The target was the lipoyl-binding domain of glycine cleavage system H protein from Salmonella arizonae.

Target sequence: TYTVGITEHAQELLGDMVFVDLPEVGATVSAGDDCAVAESVKAASDIYAPVSGEIVAVNDALSDSPELVNSEPYADGWIFKIK

Starting minibinder sequence: SNLNPEERAYDAILRAILRRRIERLAKKLRRAPSPERVRRIKDEALRGLNAFERFVPEPLHELKRIARDARNALRRARTARELIAVLERYKRRL

In silico complex, binder last:
Amino acid sequence: TYTVGITEHAQELLGDMVFVDLPEVGATVSAGDDCAVAESVKAASDIYAPVSGEIVAVNDALSDSPELVNSEPYADGWIFKIK
Amino acid sequence: SNLNPEERAYDAILRAILRRRIERLAKKLRRAPSPERVRRIKDEALRGLNAFERFVPEPLHELKRIARDARNALRRARTARELIAVLERYKRRL
């Protein structure tokens, strides 16, 4: 099971986080597919599936607290899990 | 109240961000296969608008009001079709 966050994308390009679009649990994706979007005041960043598989979890806290993506990228800022 | 040029520029940035979010939410709703998925998308939208309203700085009163009003209207909508109609109505206000 892979845990995906923003650290695999250019972290310094994103400023204050405004929204995170989450993928849907149960969706089947192919490696390289767009799964999520992190929207900041500076830029929008597509978050890609690193492997093919199924989305098994999303971090619902990011709907309330999108800033966690950038402030806690290795802890509470994870975006989705793929198996 | 009147916005200075810096505030007007920031207002425009945040409006564009909200507009894009609305478009993505509407797309999700059009593709939703079940009432359960619609409810999850509605919850995502409501929580996001609440956070967005708090993110918007105080001088941008109109944008804060648009976000609050959109959230209140979405809360009352039940079906994907109703939610999309609300989203499109408030997108036009941006």

All structures and binding outcomes described here were predicted by computation, not measured.

## Mutant 1: Arg37Lys

Binder Arg37, on helix 2, lay against target Glu24 and formed a salt bridge with it. With Arg37Lys in place, predicted binding fell. Lysine kept the bridge but not the packing, and binder Arg47 lost its bridge to target Asp64. Charge alone apparently could not replace arginine's broad, flat end. The starting design remained the incumbent, the best so far and the parent of the next mutant.

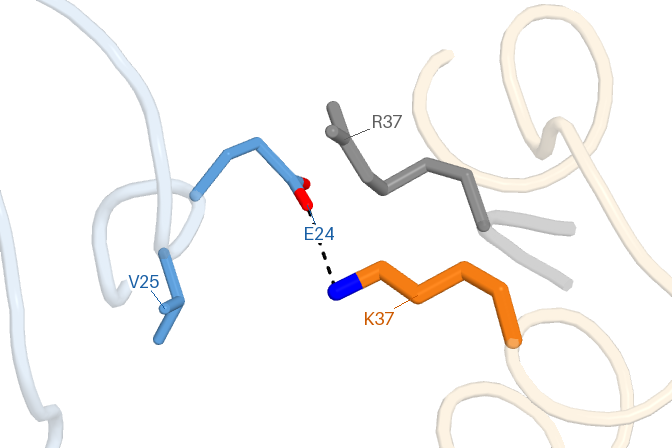
Arg37Lys near target Glu24 and Val25, with the old side chain gray, the new one orange and target residues blue. Here and below, any dashes link polar atoms that lie close in one sampled model; some don't hold up in repeat predictions, and the text doesn't count them.

## Mutant 2: Tyr10Leu/Arg24His/Arg47Lys/Gly48Asp

On binder helix 1, Tyr10 touched target Val41, while Arg24 met target Val37 and paired with Asp21 and Glu39. On helix 2, Arg47 engaged target Asp60, Ser63 and Asp64, and Gly48 grazed target Phe19 and Ser63. For these swaps, predicted binding was far lower, and they were dropped. No reliable bound arrangement emerged. Removing arginines and adding a carboxylate plausibly suited this acidic surface poorly, though no swap could be blamed individually.

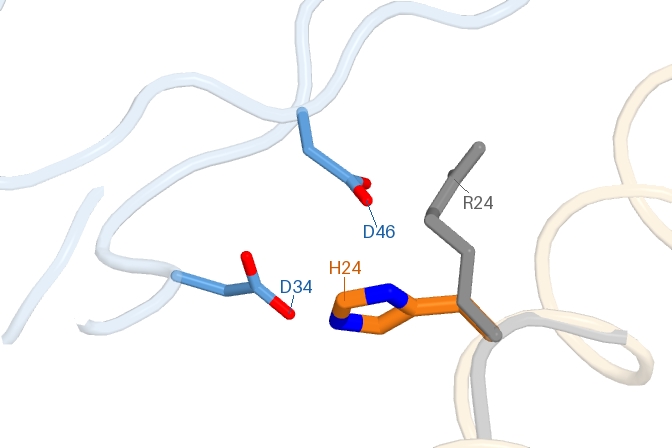
Arg24His with target Asp34 and Asp46, the old binder superimposed on the new pose.

## Mutant 3: Phe52Met

Binder Phe52, on helix 2, rested on target Val18 and Phe19. Introduced into this binder, Phe52Met was a large setback for predicted binding and was discarded. The binder could no longer be placed with confidence. Methionine is also hydrophobic, so the patch probably needed the shape and rigidity of the ring.

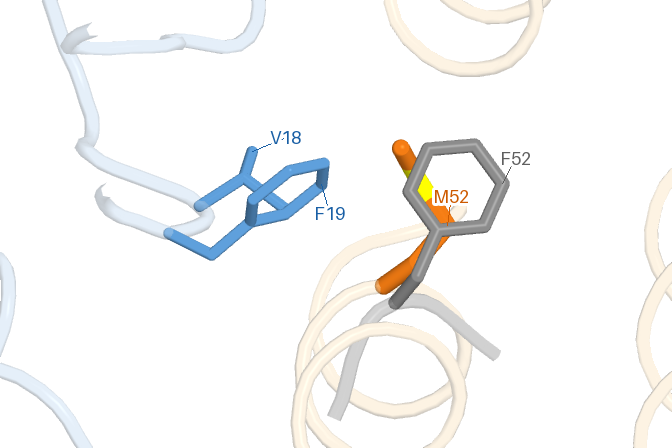
Phe52Met with target Val18 and Phe19, the old binder superimposed on the new pose.

## Mutant 4: Phe55His

Binder Phe55, a turn further along helix 2, covered target Asp16, Val18 and Val41. With Phe55His in place, predicted binding probably fell, and the incumbent stayed. Histidine kept target Asp16 and Val18 but lost Val41, and binder Glu44 came near the like charge of target Glu24. A smaller, more polar ring may have covered the valines less well.

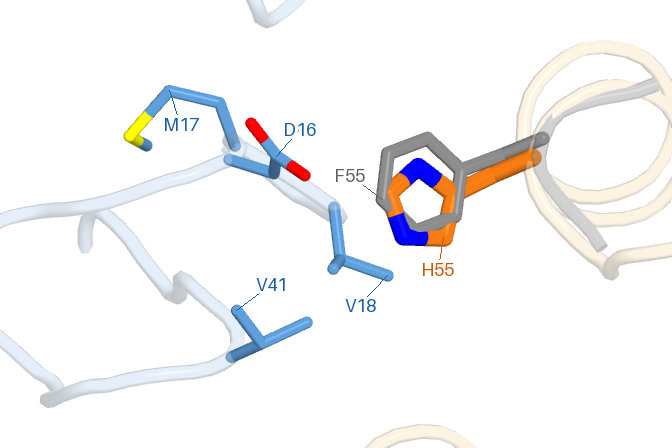
Phe55His with target Asp16, Met17, Val18 and Val41.

## Mutant 5: Ile84Leu

Binder Ile84, on helix 4, had no persistent contact with the target. For Ile84Leu, computed binding was about steady, and the swap was not kept. Leucine also stayed out of the interface, although binder Ala51 lost its packing against target Asp64. Exchanging similar hydrophobic residues outside the binding face presumably mattered little.

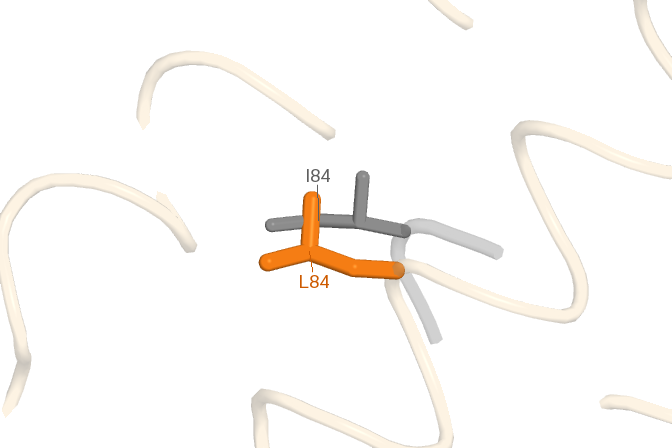
Ile84Leu, with no target residue near enough to draw.

## Mutant 6: Arg21Tyr

Binder Arg21, on helix 1, lay across target Phe19 and Asp21, forming a salt bridge with the latter. Introduced into this binder, Arg21Tyr improved predicted binding, and the mutant became the incumbent. Tyrosine kept the packing while giving up the bridge. An aromatic ring beside target Phe19 was probably worth more than the ion pair, whose attraction is partly offset by the cost of shedding water.

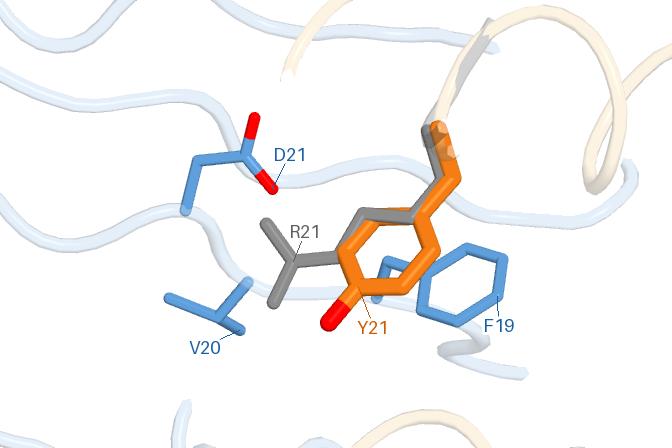
Arg21Tyr with target Phe19, Val20 and Asp21.

## Mutant 7: Glu44Gln/Arg54Asn/Glu58Arg

On binder helix 2, Glu44 sat near the like charge of target Asp21, and Arg54 hydrogen-bonded to the backbone of target Asp64. Binder Glu58, in a loop, had no lasting target contact. With these swaps in place, predicted binding stayed roughly level, leaving the incumbent unchanged.

Gln44 brushed target Leu22, Asp60 and Ser63, while the other new residues found no steady partner. Binder Ile17 gained target Val41, but Tyr21 lost target Asp21, and binder Lys28 lost its hydrogen bond to the backbone of target Leu22. Relief of repulsion may have been cancelled by the lost contacts.

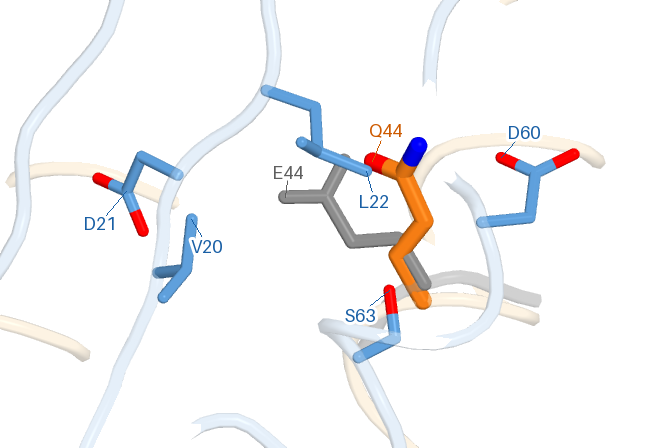
Glu44Gln with target Val20, Asp21, Leu22, Asp60 and Ser63.

## Mutant 8: Arg37Tyr

In the incumbent, Arg37 leaned on target Glu24. For Arg37Tyr, predicted binding was lower, and the mutant was set aside. Tyrosine retained that contact, but binder Tyr21 and Arg24 stopped packing against target Asp21, which gained a salt bridge to binder Lys28. The cost may have come from this rearrangement, or from removing a positive charge near an acidic surface.

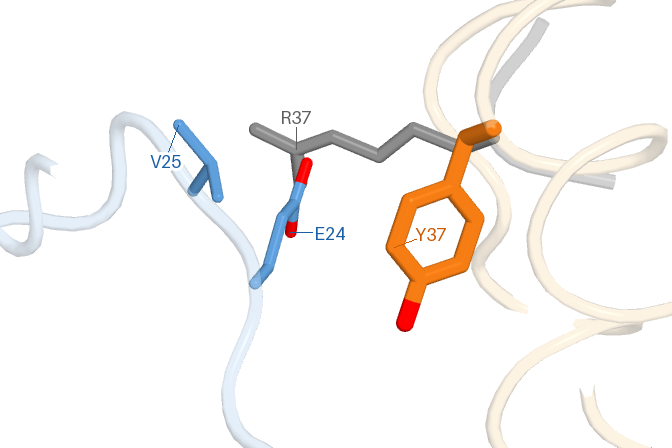
Arg37Tyr with target Glu24 and Val25.

## Mutant 9: Ile17Tyr/Arg24Asn/Gly48Tyr/Phe55Asp

Binder Ile17, on helix 1, nestled against target Val18, Phe19 and Glu39, and Arg24 bridged target Asp21 and Glu39. Binder Gly48 skimmed target Phe19 and Ser63, while Phe55 covered target Asp16, Val18 and Val41. Introduced together, the swaps were a severe setback for predicted binding and were rejected. No dependable pose was found. Crowding around target Phe19, lost salt bridges and a carboxylate facing target Asp16 were all plausible causes, but could not be separated.

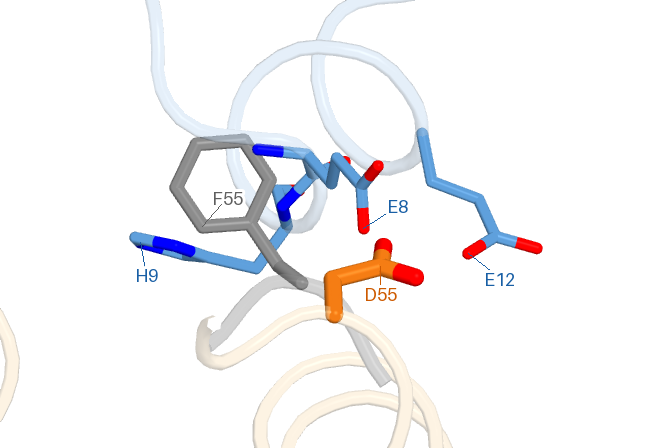
Phe55Asp with target Glu8, His9 and Glu12, the old binder superimposed on the new pose.

## Mutant 10: Arg37Tyr/Glu44Gln/Ala51Ser/Leu60Met

Along binder helix 2, Arg37 touched target Glu24, Glu44 lay near target Asp21, and Ala51 met target Asp64. Binder Leu60, in a loop, had no regular target contact. With these swaps in place, predicted binding rose slightly, and all four passed into the new incumbent.

Ser51 added a hydrogen bond to the backbone of target Asp64, Tyr37 kept target Glu24, Gln44 grazed target Leu22 and Ser63, and Met60 stayed unengaged. Binder Tyr21 and Lys28 lost the same contacts as in mutant 7. The new bond and reduced repulsion may have outweighed a tyrosine swap that had been unfavorable alone, but the credit belonged to the set.

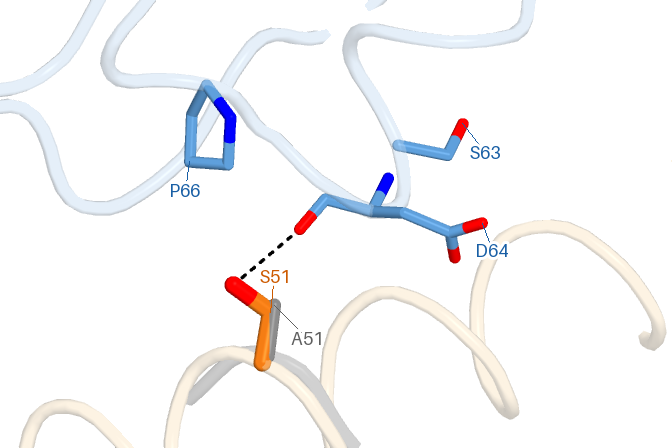
Ala51Ser with target Ser63, Asp64 and Pro66.

## Mutant 11: Gly48Ser

Binder Gly48, lacking a side chain, scarcely reached target Phe19 and Ser63. For Gly48Ser, modelled binding was about steady, so the incumbent kept glycine. Serine pressed against target Phe19 and hydrogen-bonded to the backbone of target Ser63, while binder Lys28 regained its bond to target Leu22. These added contacts did not explain the level result.

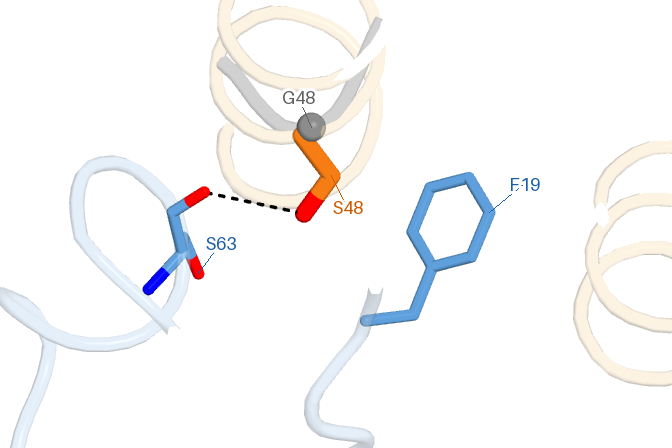
Gly48Ser with target Phe19 and Ser63.

## Mutant 12: Tyr37Arg/Gln44Glu/Ser51Ala/Phe55Met

Three reversions accompanied a swap of binder Phe55, the ring over target Asp16, Val18 and Val41. Binder Tyr37 had touched target Glu24, Gln44 had brushed target Leu22 and Ser63, and Ser51 had bonded to target Asp64. Introduced into the incumbent, the set was a setback for predicted binding and was not retained.

Met55 only grazed target Met17 and Val18. Arg37 formed a salt bridge with target Glu24, but Glu44 faced the like charges of target Asp21 and Glu24, and Ala51 offered only packing. Binder Arg47 lost its hydrogen bond to target Asp60 and its bridge to Asp64, although binder Tyr21 and Lys28 recovered their earlier contacts. Both losing the ring and undoing earlier swaps probably contributed.

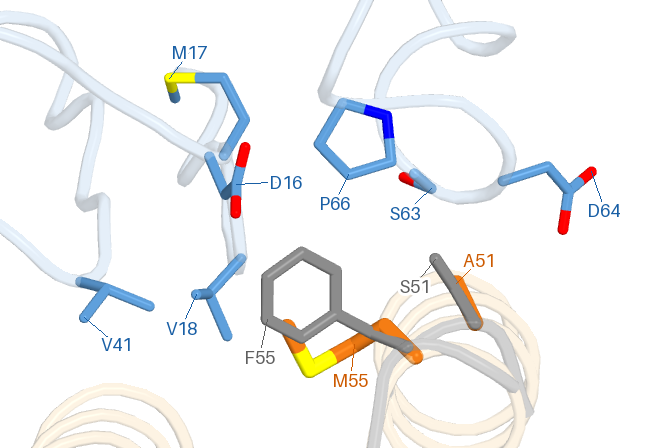
Ser51Ala/Phe55Met with target Asp16, Met17, Val18, Val41, Ser63, Asp64 and Pro66.

## Mutant 13: Pro35Ala/Leu46Val/Glu88Arg

Binder Pro35 and Leu46, on helix 2, and Glu88, on helix 4, made no sustained contact with the target. With these swaps in place, predicted binding rose slightly, and the mutant became the incumbent. The new residues also stayed outside the interface. Binder Lys28 regained its bond to the backbone of target Leu22, while Ser51 lost its bond to target Asp64. This trade did not clearly explain the gain; a small helix adjustment or a more positive net charge may have helped.

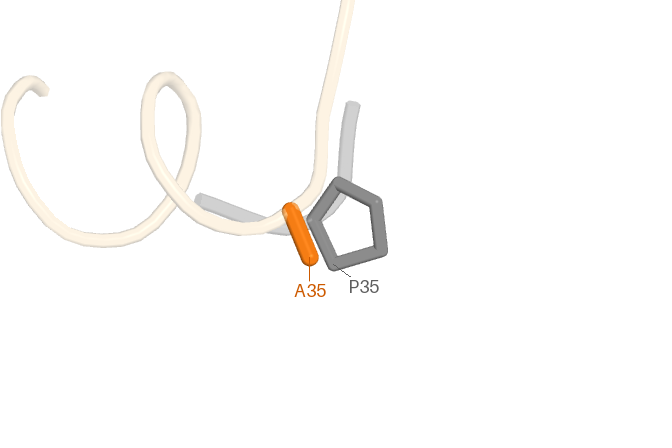
Pro35Ala, with no target residue near enough to draw.

## Mutant 14: Gly48Ser

In this incumbent, Gly48 still only skimmed target Phe19 and Ser63. For Gly48Ser, predicted binding was now slightly higher, and the swap was carried forward. Serine rested against target Phe19, this time without the hydrogen bond to target Ser63. Filling a small gap seemed to offer a marginal benefit that depended on the rest of the binder, since the same swap had been neutral in mutant 11.

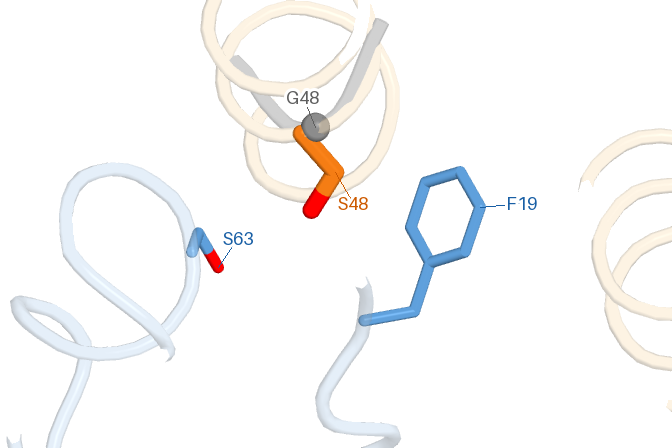
Gly48Ser beside target Phe19 and Ser63.

## Mutant 15: Arg24Tyr

Binder Arg24 lay against target Asp21 and Val37 and formed salt bridges with target Asp21 and Glu39. Introduced into this binder, Arg24Tyr was a large setback for predicted binding, and the incumbent stood. Tyrosine touched and hydrogen-bonded to target Asp21 but lost Val37 and Glu39. Binder Lys28 gained a bridge to target Asp21, and binder Arg40 switched its bridge from target Asp60 to Glu24. A neutral ring apparently could not replace a cation shared between carboxylates, although the same exchange had helped one helical turn away.

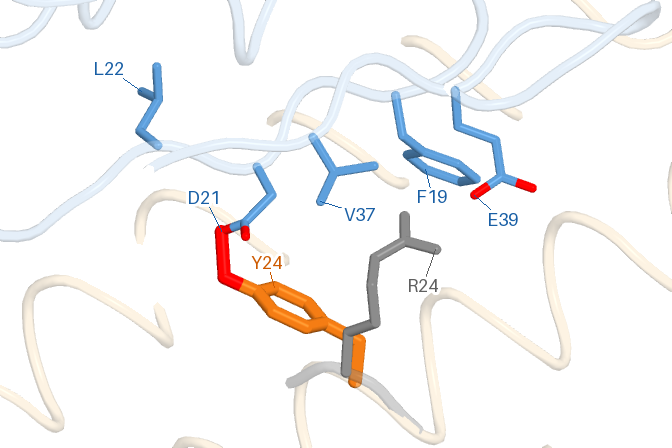
Arg24Tyr with target Phe19, Asp21, Leu22, Val37 and Glu39.

## What the predictions favored

The best design was mutant 14, which carried Arg21Tyr/Pro35Ala/Arg37Tyr/Glu44Gln/Leu46Val/Gly48Ser/Ala51Ser/Leu60Met/Glu88Arg. Its interface was confidently modelled, and it was predicted to bind far better than the starting design.

Final sequence: SNLNPEERAYDAILRAILRRYIERLAKKLRRAPSAEYVRRIKDQAVRSLNSFERFVPEPMHELKRIARDARNALRRARTARELIAVLRRYKRRL

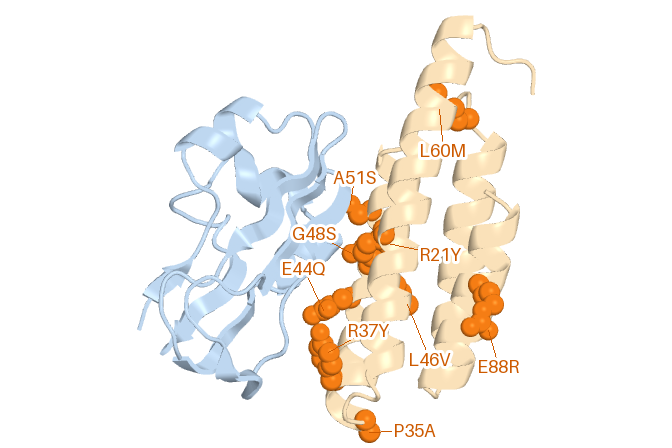
The final complex, with the target pale blue, the binder pale orange and side chains that differ from the start as orange spheres.

The predictions favored a binder that covered the target's hydrophobic patch of Val18, Phe19 and Val41 with aromatic and aliphatic side chains. Single swaps supported binder Phe52, Tyr21 and, less certainly, Phe55. Binder Tyr10, Ile17 and Leu18 completed the cover but were never tested alone. At binder position 48, a small serine was neutral or slightly helpful, whereas aspartate and tyrosine appeared only in combinations that fared far worse.

Around the patch, the target's acidic residues were best met by cations and neutral polar groups. Binder Arg24, between target Asp21 and Glu39, was the clearest requirement. Binder Arg20, Arg40 and Arg47 paired with target Glu39, Asp60 and Asp64, respectively. Binder Tyr37, Gln44 and Ser51 were favored only as part of a set, and replacing Arg37 alone lowered predicted binding. Above all, the predictions argued against trading the central phenylalanines for flexible or polar residues and against removing Arg24, and more tentatively against placing carboxylates opposite the target's own.